Mutations in a minibinder against a Tlde1 domain-containing protein

The target was a Tlde1 domain-containing protein from Pseudomonadota, possibly a single domain of it. The site combined a short helical segment, neighbouring strands and several loops, offering both exposed backbone and side chains to pack against. All structures and outcomes described here were computed, and no affinity was measured.

Target sequence: MWIYSQALGTIYRQSVVGDKPTAMEAGYAGGGAGLNNPDMQCLEDTGPIPRGDYVIGAPVVGPTDYALPLIPKPGTDVCNPPRKNFYIHGDYKRTEPPRRTGAASHGCIVMSRATRQNIWESGDTDLRVVDYSV

Starting minibinder, 66 residues: QLDLDNFSDEQEFQIGLILRKARHDIRVYIKEAGNKAGLTPAQQNAIIEELMEIAEPLVREYFALQ

The starting binder met the target through helix 1. Its Phe13 lay on the target strand from Ala23 to Ala26, and Leu17, Arg20, Lys21 and His24 gathered around target residues Ala7 to Thr10. Farther along, binder Arg27 and Lys31 faced the target loop from Leu35 to Asp39. Each design added mutations to the running best binder and was compared with it.

Design 1. Arg20→Phe + Lys21→Arg was expected to be a much weaker binder. Arg20 had hydrogen-bonded to the backbone of target Leu8, Gly9 and Gly27, while Lys21 rested on target Leu8. The variant could not be placed reliably. Phenylalanine has no side-chain hydrogen-bond donor, which may explain the loss, although neither mutation was tested alone.

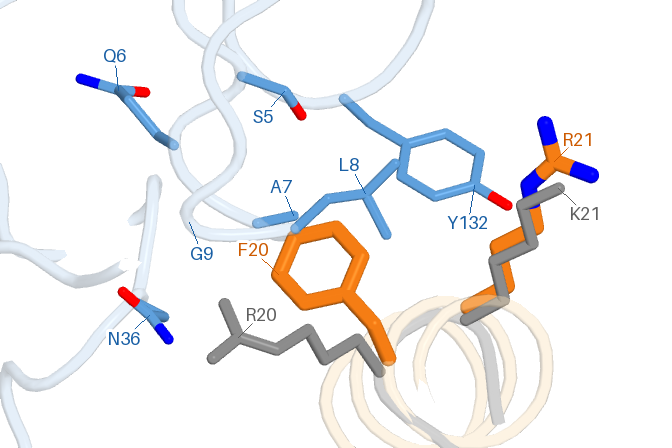
Arg20→Phe + Lys21→Arg overlaid on the earlier pose near target Leu8, Gly9 and Tyr132, with old side chains gray, new ones orange and target residues blue. Only one of the repeated predictions is pictured each time, with dashes for its possible hydrogen bonds; the description keeps to bonds found in a majority of the models.

Design 2. The calculation strongly disfavored Leu17→Ala + Arg27→Ala. Leu17 had touched target Thr10, and Arg27 had hydrogen-bonded to the backbone of target Leu35 and Asn36 while lying against Asn37. No dependable binding mode emerged. Cutting both side chains to a methyl group probably removed support at separate points along helix 1.

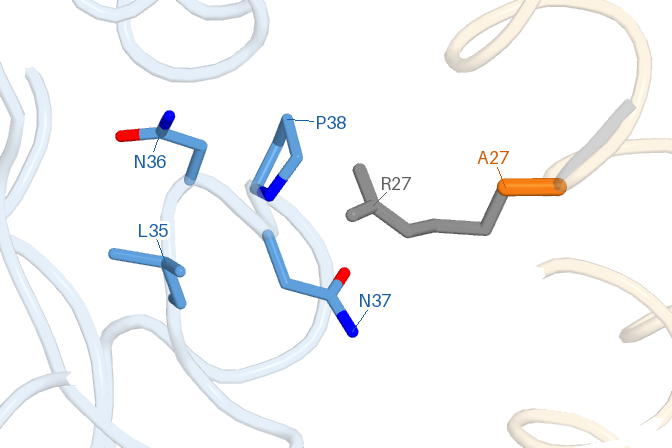
Arg27→Ala on the earlier pose, beside target Leu35, Asn36 and Asn37.

Design 3. Phe13→Pro + Arg27→Glu was far less likely to bind, by the model. Phe13 had covered the target strand and Arg27 had engaged the loop, but their replacements could not be located with confidence. Proline tends to disrupt helices, and glutamate cannot ordinarily donate hydrogen bonds to backbone carbonyls, so either could have been responsible.

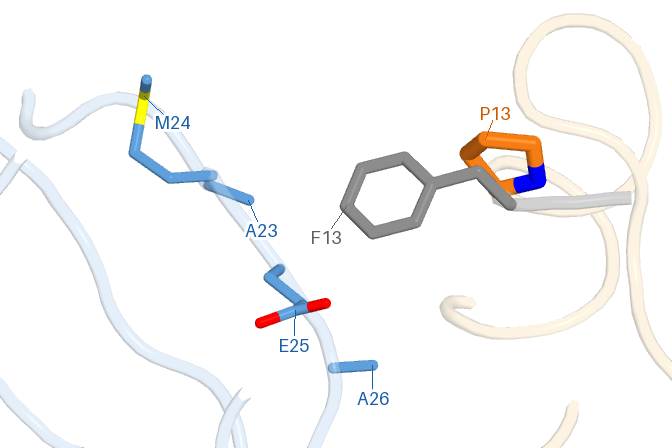
Phe13→Pro on the earlier pose, with target Ala23 to Ala26.

Design 4. Lys21→His + Arg27→Phe was expected to reduce affinity sharply. Lys21 had leaned on target Leu8, and Arg27 had bonded to the target loop's backbone. The new complex was uncertain, but a phenyl ring at position 27 would presumably leave that backbone without a polar partner. The histidine's share was unknown.

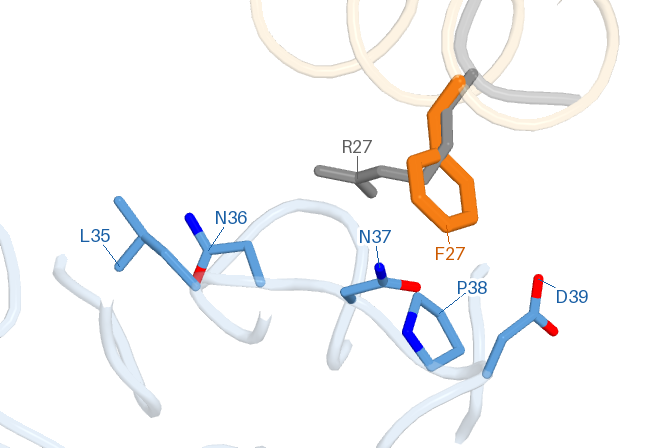
Arg27→Phe on the earlier pose, with target Leu35 to Asp39.

Design 5. Leu17→Phe + Arg27→His was heavily disfavored by the calculation. No reliable arrangement replaced the contacts of Leu17 with target Thr10 and of Arg27 with the target loop. Histidine can donate a hydrogen bond but may have been too short to reach, and the bulkier phenylalanine may also have fitted poorly.

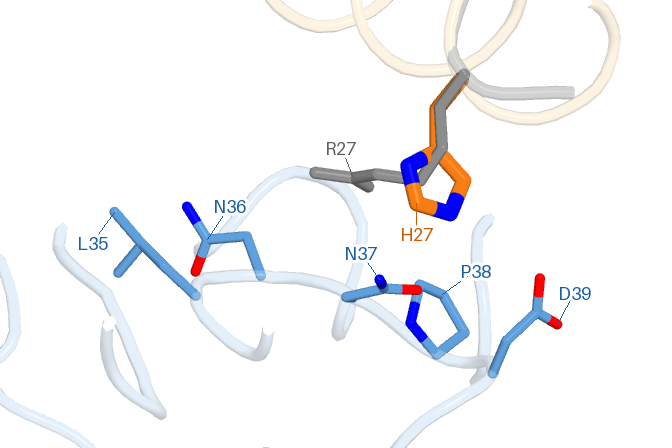
Arg27→His on the earlier pose, facing target Leu35 to Asp39.

Design 6. Ile47→Leu + Ile48→Phe was expected to give a weaker binder, and the starting design remained the running best. Neither helix 2 isoleucine had made lasting contact with the target, and the variant's placement was uncertain. Contacts therefore did not explain the result; altered packing within the binder was one possibility.

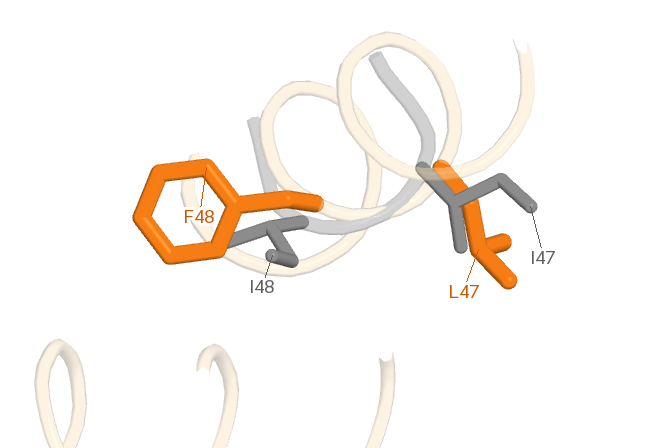
Ile47→Leu + Ile48→Phe on the earlier pose, with no target residue near enough to draw.

Design 7. Asp25→Phe + Ile47→Leu was expected to enhance affinity and became the running best. Asp25 in helix 1 had lacked a consistent target partner, whereas Phe25 packed against target Tyr132. Position 47 stayed out of the interface. The aromatic contact offered a plausible explanation, but an indirect contribution from Leu47 could not be excluded.

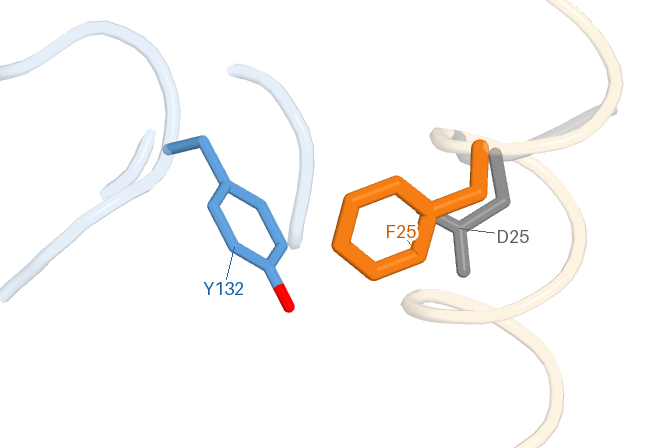
Asp25→Phe beside target Tyr132.

Design 8. With Arg20→Lys + Lys21→Glu, binding was much less likely, by the model. Arg20 had bonded to the target backbone, and Lys21 had lain against target Leu8 and Tyr132. No trustworthy complex was obtained. Lysine preserved the charge at position 20 but not arginine's hydrogen-bonding geometry, while glutamate reversed the neighbouring charge; either change may have mattered.

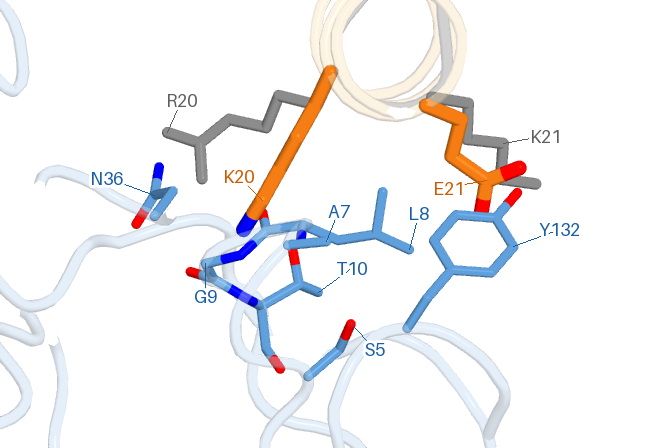
Arg20→Lys + Lys21→Glu on the earlier pose, near target Leu8, Gly9 and Tyr132.

Design 9. Arg20→Lys + Arg27→Pro was expected to be a far weaker binder. Arg20 had reached the backbone of target Leu8, Gly9 and Gly27, and Arg27 that of target Asn36. The model found no convincing fit without them. Disturbing both polar anchors, with a proline that could also bend helix 1, was the likely cause.

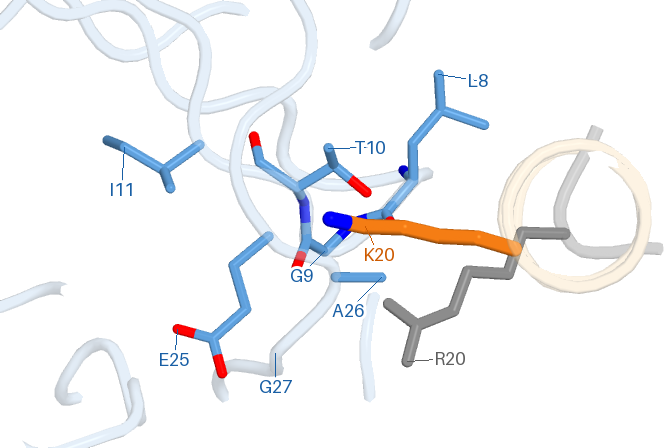
Arg20→Lys on the earlier pose, with target Leu8, Gly9, Ala26 and Gly27.

Design 10. A large reduction in affinity was predicted for Arg20→Gln + Phe25→Leu. The pair replaced the arginine that bonded to the target backbone and the ring that touched target Tyr132, leaving the binding mode unresolved. Glutamine can donate hydrogen bonds, so that ability alone at position 20 appeared insufficient in this combination.

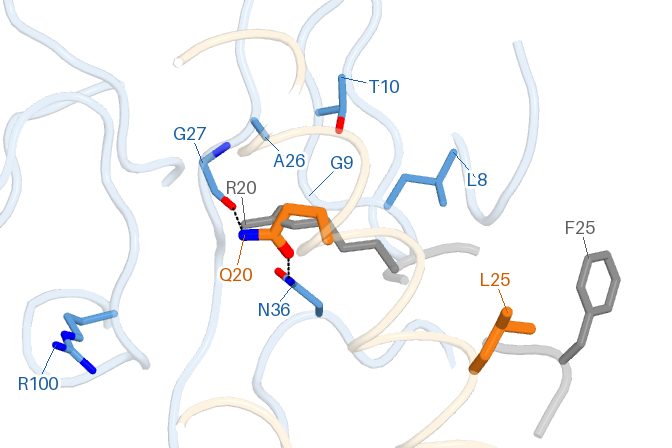
Arg20→Gln + Phe25→Leu with target Leu8, Gly9, Ala26 and Gly27.

Design 11. Phe13→Tyr + Lys31→Leu was strongly disfavored by the calculation. Phe13 had lain across target Ala23 to Ala26, and Lys31 had formed a salt bridge with target Asp39. The new contacts could not be assigned reliably. Leucine cannot form that ion pair, and the tyrosine hydroxyl may have been awkward against the strand, but the effects were not separated.

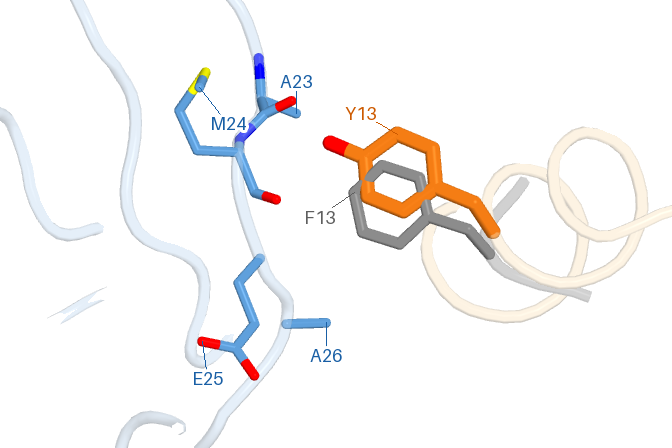
Phe13→Tyr on the earlier pose, beside target Ala23 to Ala26.

Design 12. Arg20→Asn + Asn45→Gln was more likely to bind, by the model, and both mutations were carried forward. Asn20 kept the backbone hydrogen bonds to target Leu8 and Gly27 and the packing on Leu8, but gave up target Gly9 and Ala26. In helix 2, Gln45 reached target Ala33, where the shorter asparagine had made no regular contact. Binder Leu17 and Arg23 gained contacts with target Ala26 and Leu35, respectively, while binder Phe13 drew back from target Ala26 and binder Phe25 from target Tyr132. Asparagine's compact amide may have suited the backbone better than lysine or glutamine did, although neither mutation could be credited alone.

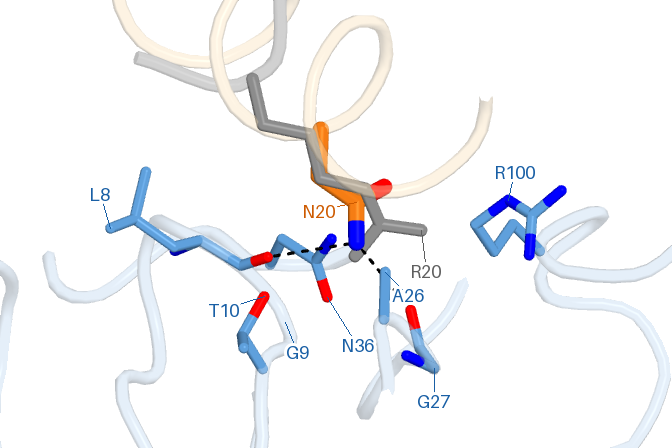
Arg20→Asn near target Leu8, Gly9, Ala26 and Gly27.

Design 13. Glu12→Phe + Leu17→Lys was expected to reduce affinity and was not kept. Phe12 reached target Pro97 and Arg99 from a previously unengaged position, and binder Phe13 regained target Ala26. Lys17, however, only grazed that alanine, on which Leu17 had packed. The cost of placing a charge beside a nonpolar patch may have outweighed the added packing.

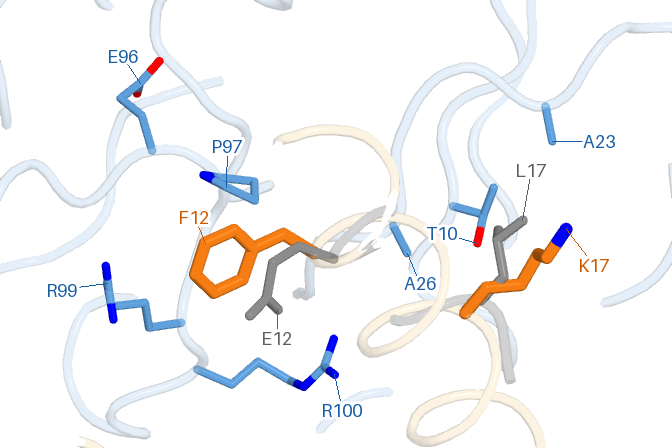
Glu12→Phe + Leu17→Lys with target Ala26, Pro97 and Arg99.

Design 14. The calculation favored Lys21→Gln + Phe63→Ile, which became the running best. Lys21 had packed against target Leu8, whereas Gln21 only brushed it. Position 63 in helix 2 had no persistent target contact before or after. The contacts did not account for the gain, which might have reflected the removed charge or a change within the binder.

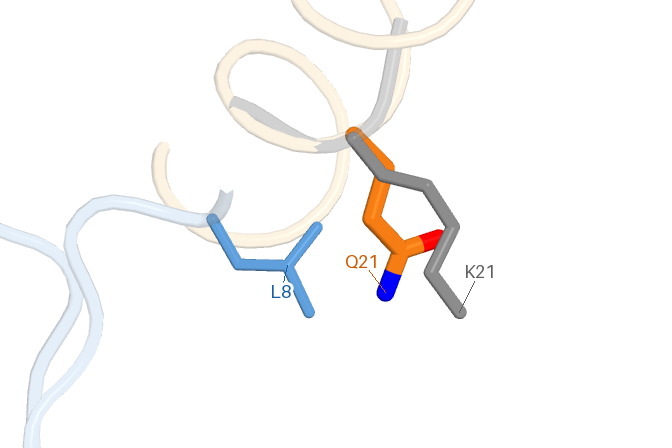
Lys21→Gln beside target Leu8.

Design 15. Gln14→Glu + Leu65→Gln left predicted affinity about the same, so the running best was retained. Neither position 14 in helix 1 nor position 65 in helix 2 engaged the target steadily in either design, consistent with the apparent tolerance of added charge and polarity there.

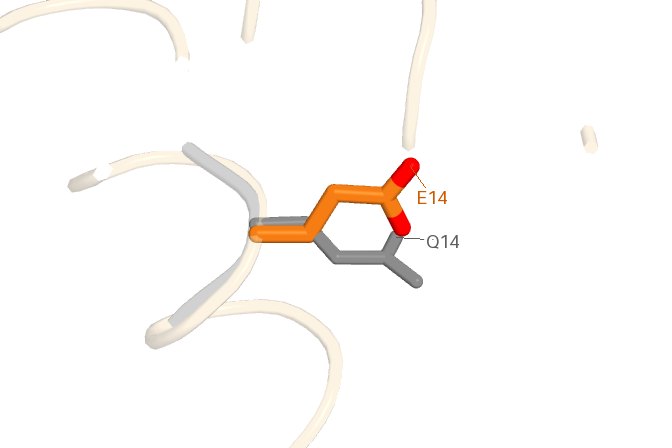
Gln14→Glu, with no target residue near enough to draw.

Design 16. Phe25→Asp + Leu65→Gln was expected to be a stronger binder and was adopted. Phe25 by then made only glancing contact with target Tyr132, and neither the restored Asp25 nor Gln65 held a target contact. Elsewhere, binder Gln21 gained a hydrogen bond to target Tyr132, and binder Arg27 regained one to the backbone of target Leu35. Leu65→Gln had been part of a neutral pair in design 15, which pointed tentatively to position 25: removing the ring may have given Gln21 access to the tyrosine.

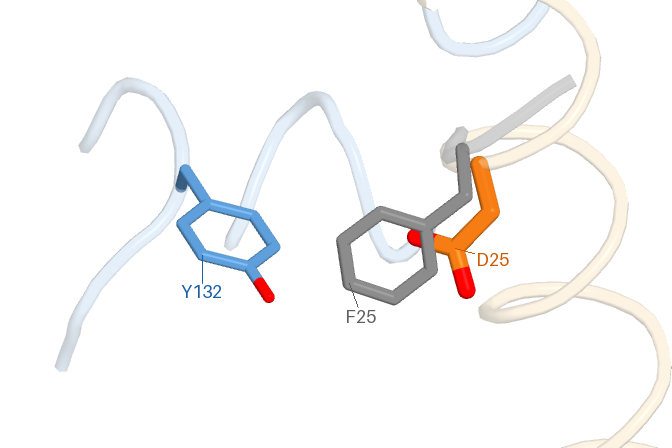
Phe25→Asp near target Tyr132.

Design 17. Phe13→Leu + Gln45→Ile was about as likely to bind as the running best, by the model, and was not carried forward. Phe13 had covered target Ala23, Met24 and Glu25, whereas Leu13 touched only Glu25. Ile45 preserved the contact with target Ala33. Binder Leu17 picked up target Thr10 and Ala23, perhaps compensating for the smaller residue at position 13, while binder Arg27 lost its bond to target Leu35.

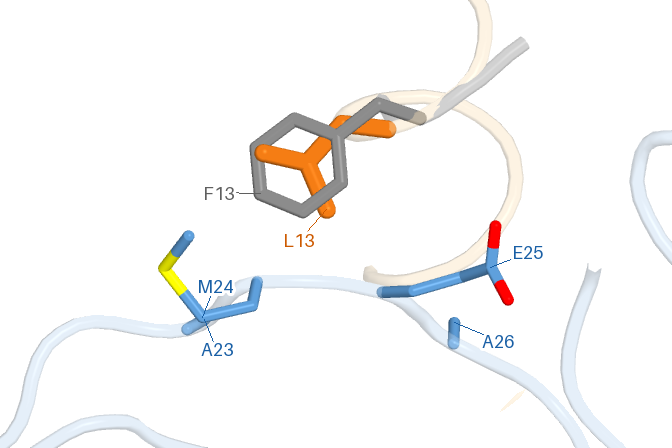
Phe13→Leu with target Ala23 to Ala26.

Design 16 was the best overall. It had a confidently predicted interface and was expected to be a far stronger binder than the start. It carried Arg20→Asn + Lys21→Gln + Asn45→Gln + Ile47→Leu + Phe63→Ile + Leu65→Gln, with position 25 returned to aspartate.

Final sequence: QLDLDNFSDEQEFQIGLILNQARHDIRVYIKEAGNKAGLTPAQQQALIEELMEIAEPLVREYIAQQ

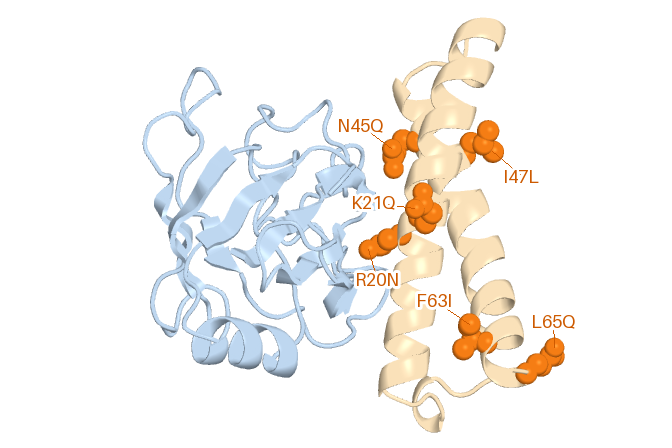
The final complex, with the target pale blue, the binder pale orange and side chains that differ from the start as orange spheres.

Overall, the predictions favored a helix that presented hydrogen-bond donors to exposed target backbone: Asn20 for target Leu8 and Gly27, and the long Arg27 for target Leu35 and Asn36. Around these they favored a neutral amide at binder position 21 for target Tyr132, and retained a positive charge at position 31 for target Asp39. Packing came from binder His24 on target Ala7 and Tyr132, binder Arg23 on target Leu35, a hydrophobic residue at position 13 on the target strand, and a side chain at position 45 able to reach target Ala33. Leucine at 13 and isoleucine at 45 were tolerated together.

The predictions disfavored every design that replaced binder Arg27 or Leu17, and those with phenylalanine, lysine or glutamine at position 20, proline in helix 1, or Tyr13 together with Leu31. Because the mutations came in pairs, these were cautions about combinations rather than verdicts on single residues. Added aromatic contacts were not consistently rewarded; what the favored designs shared was well-placed polar side chains on the target backbone, with packing on either side.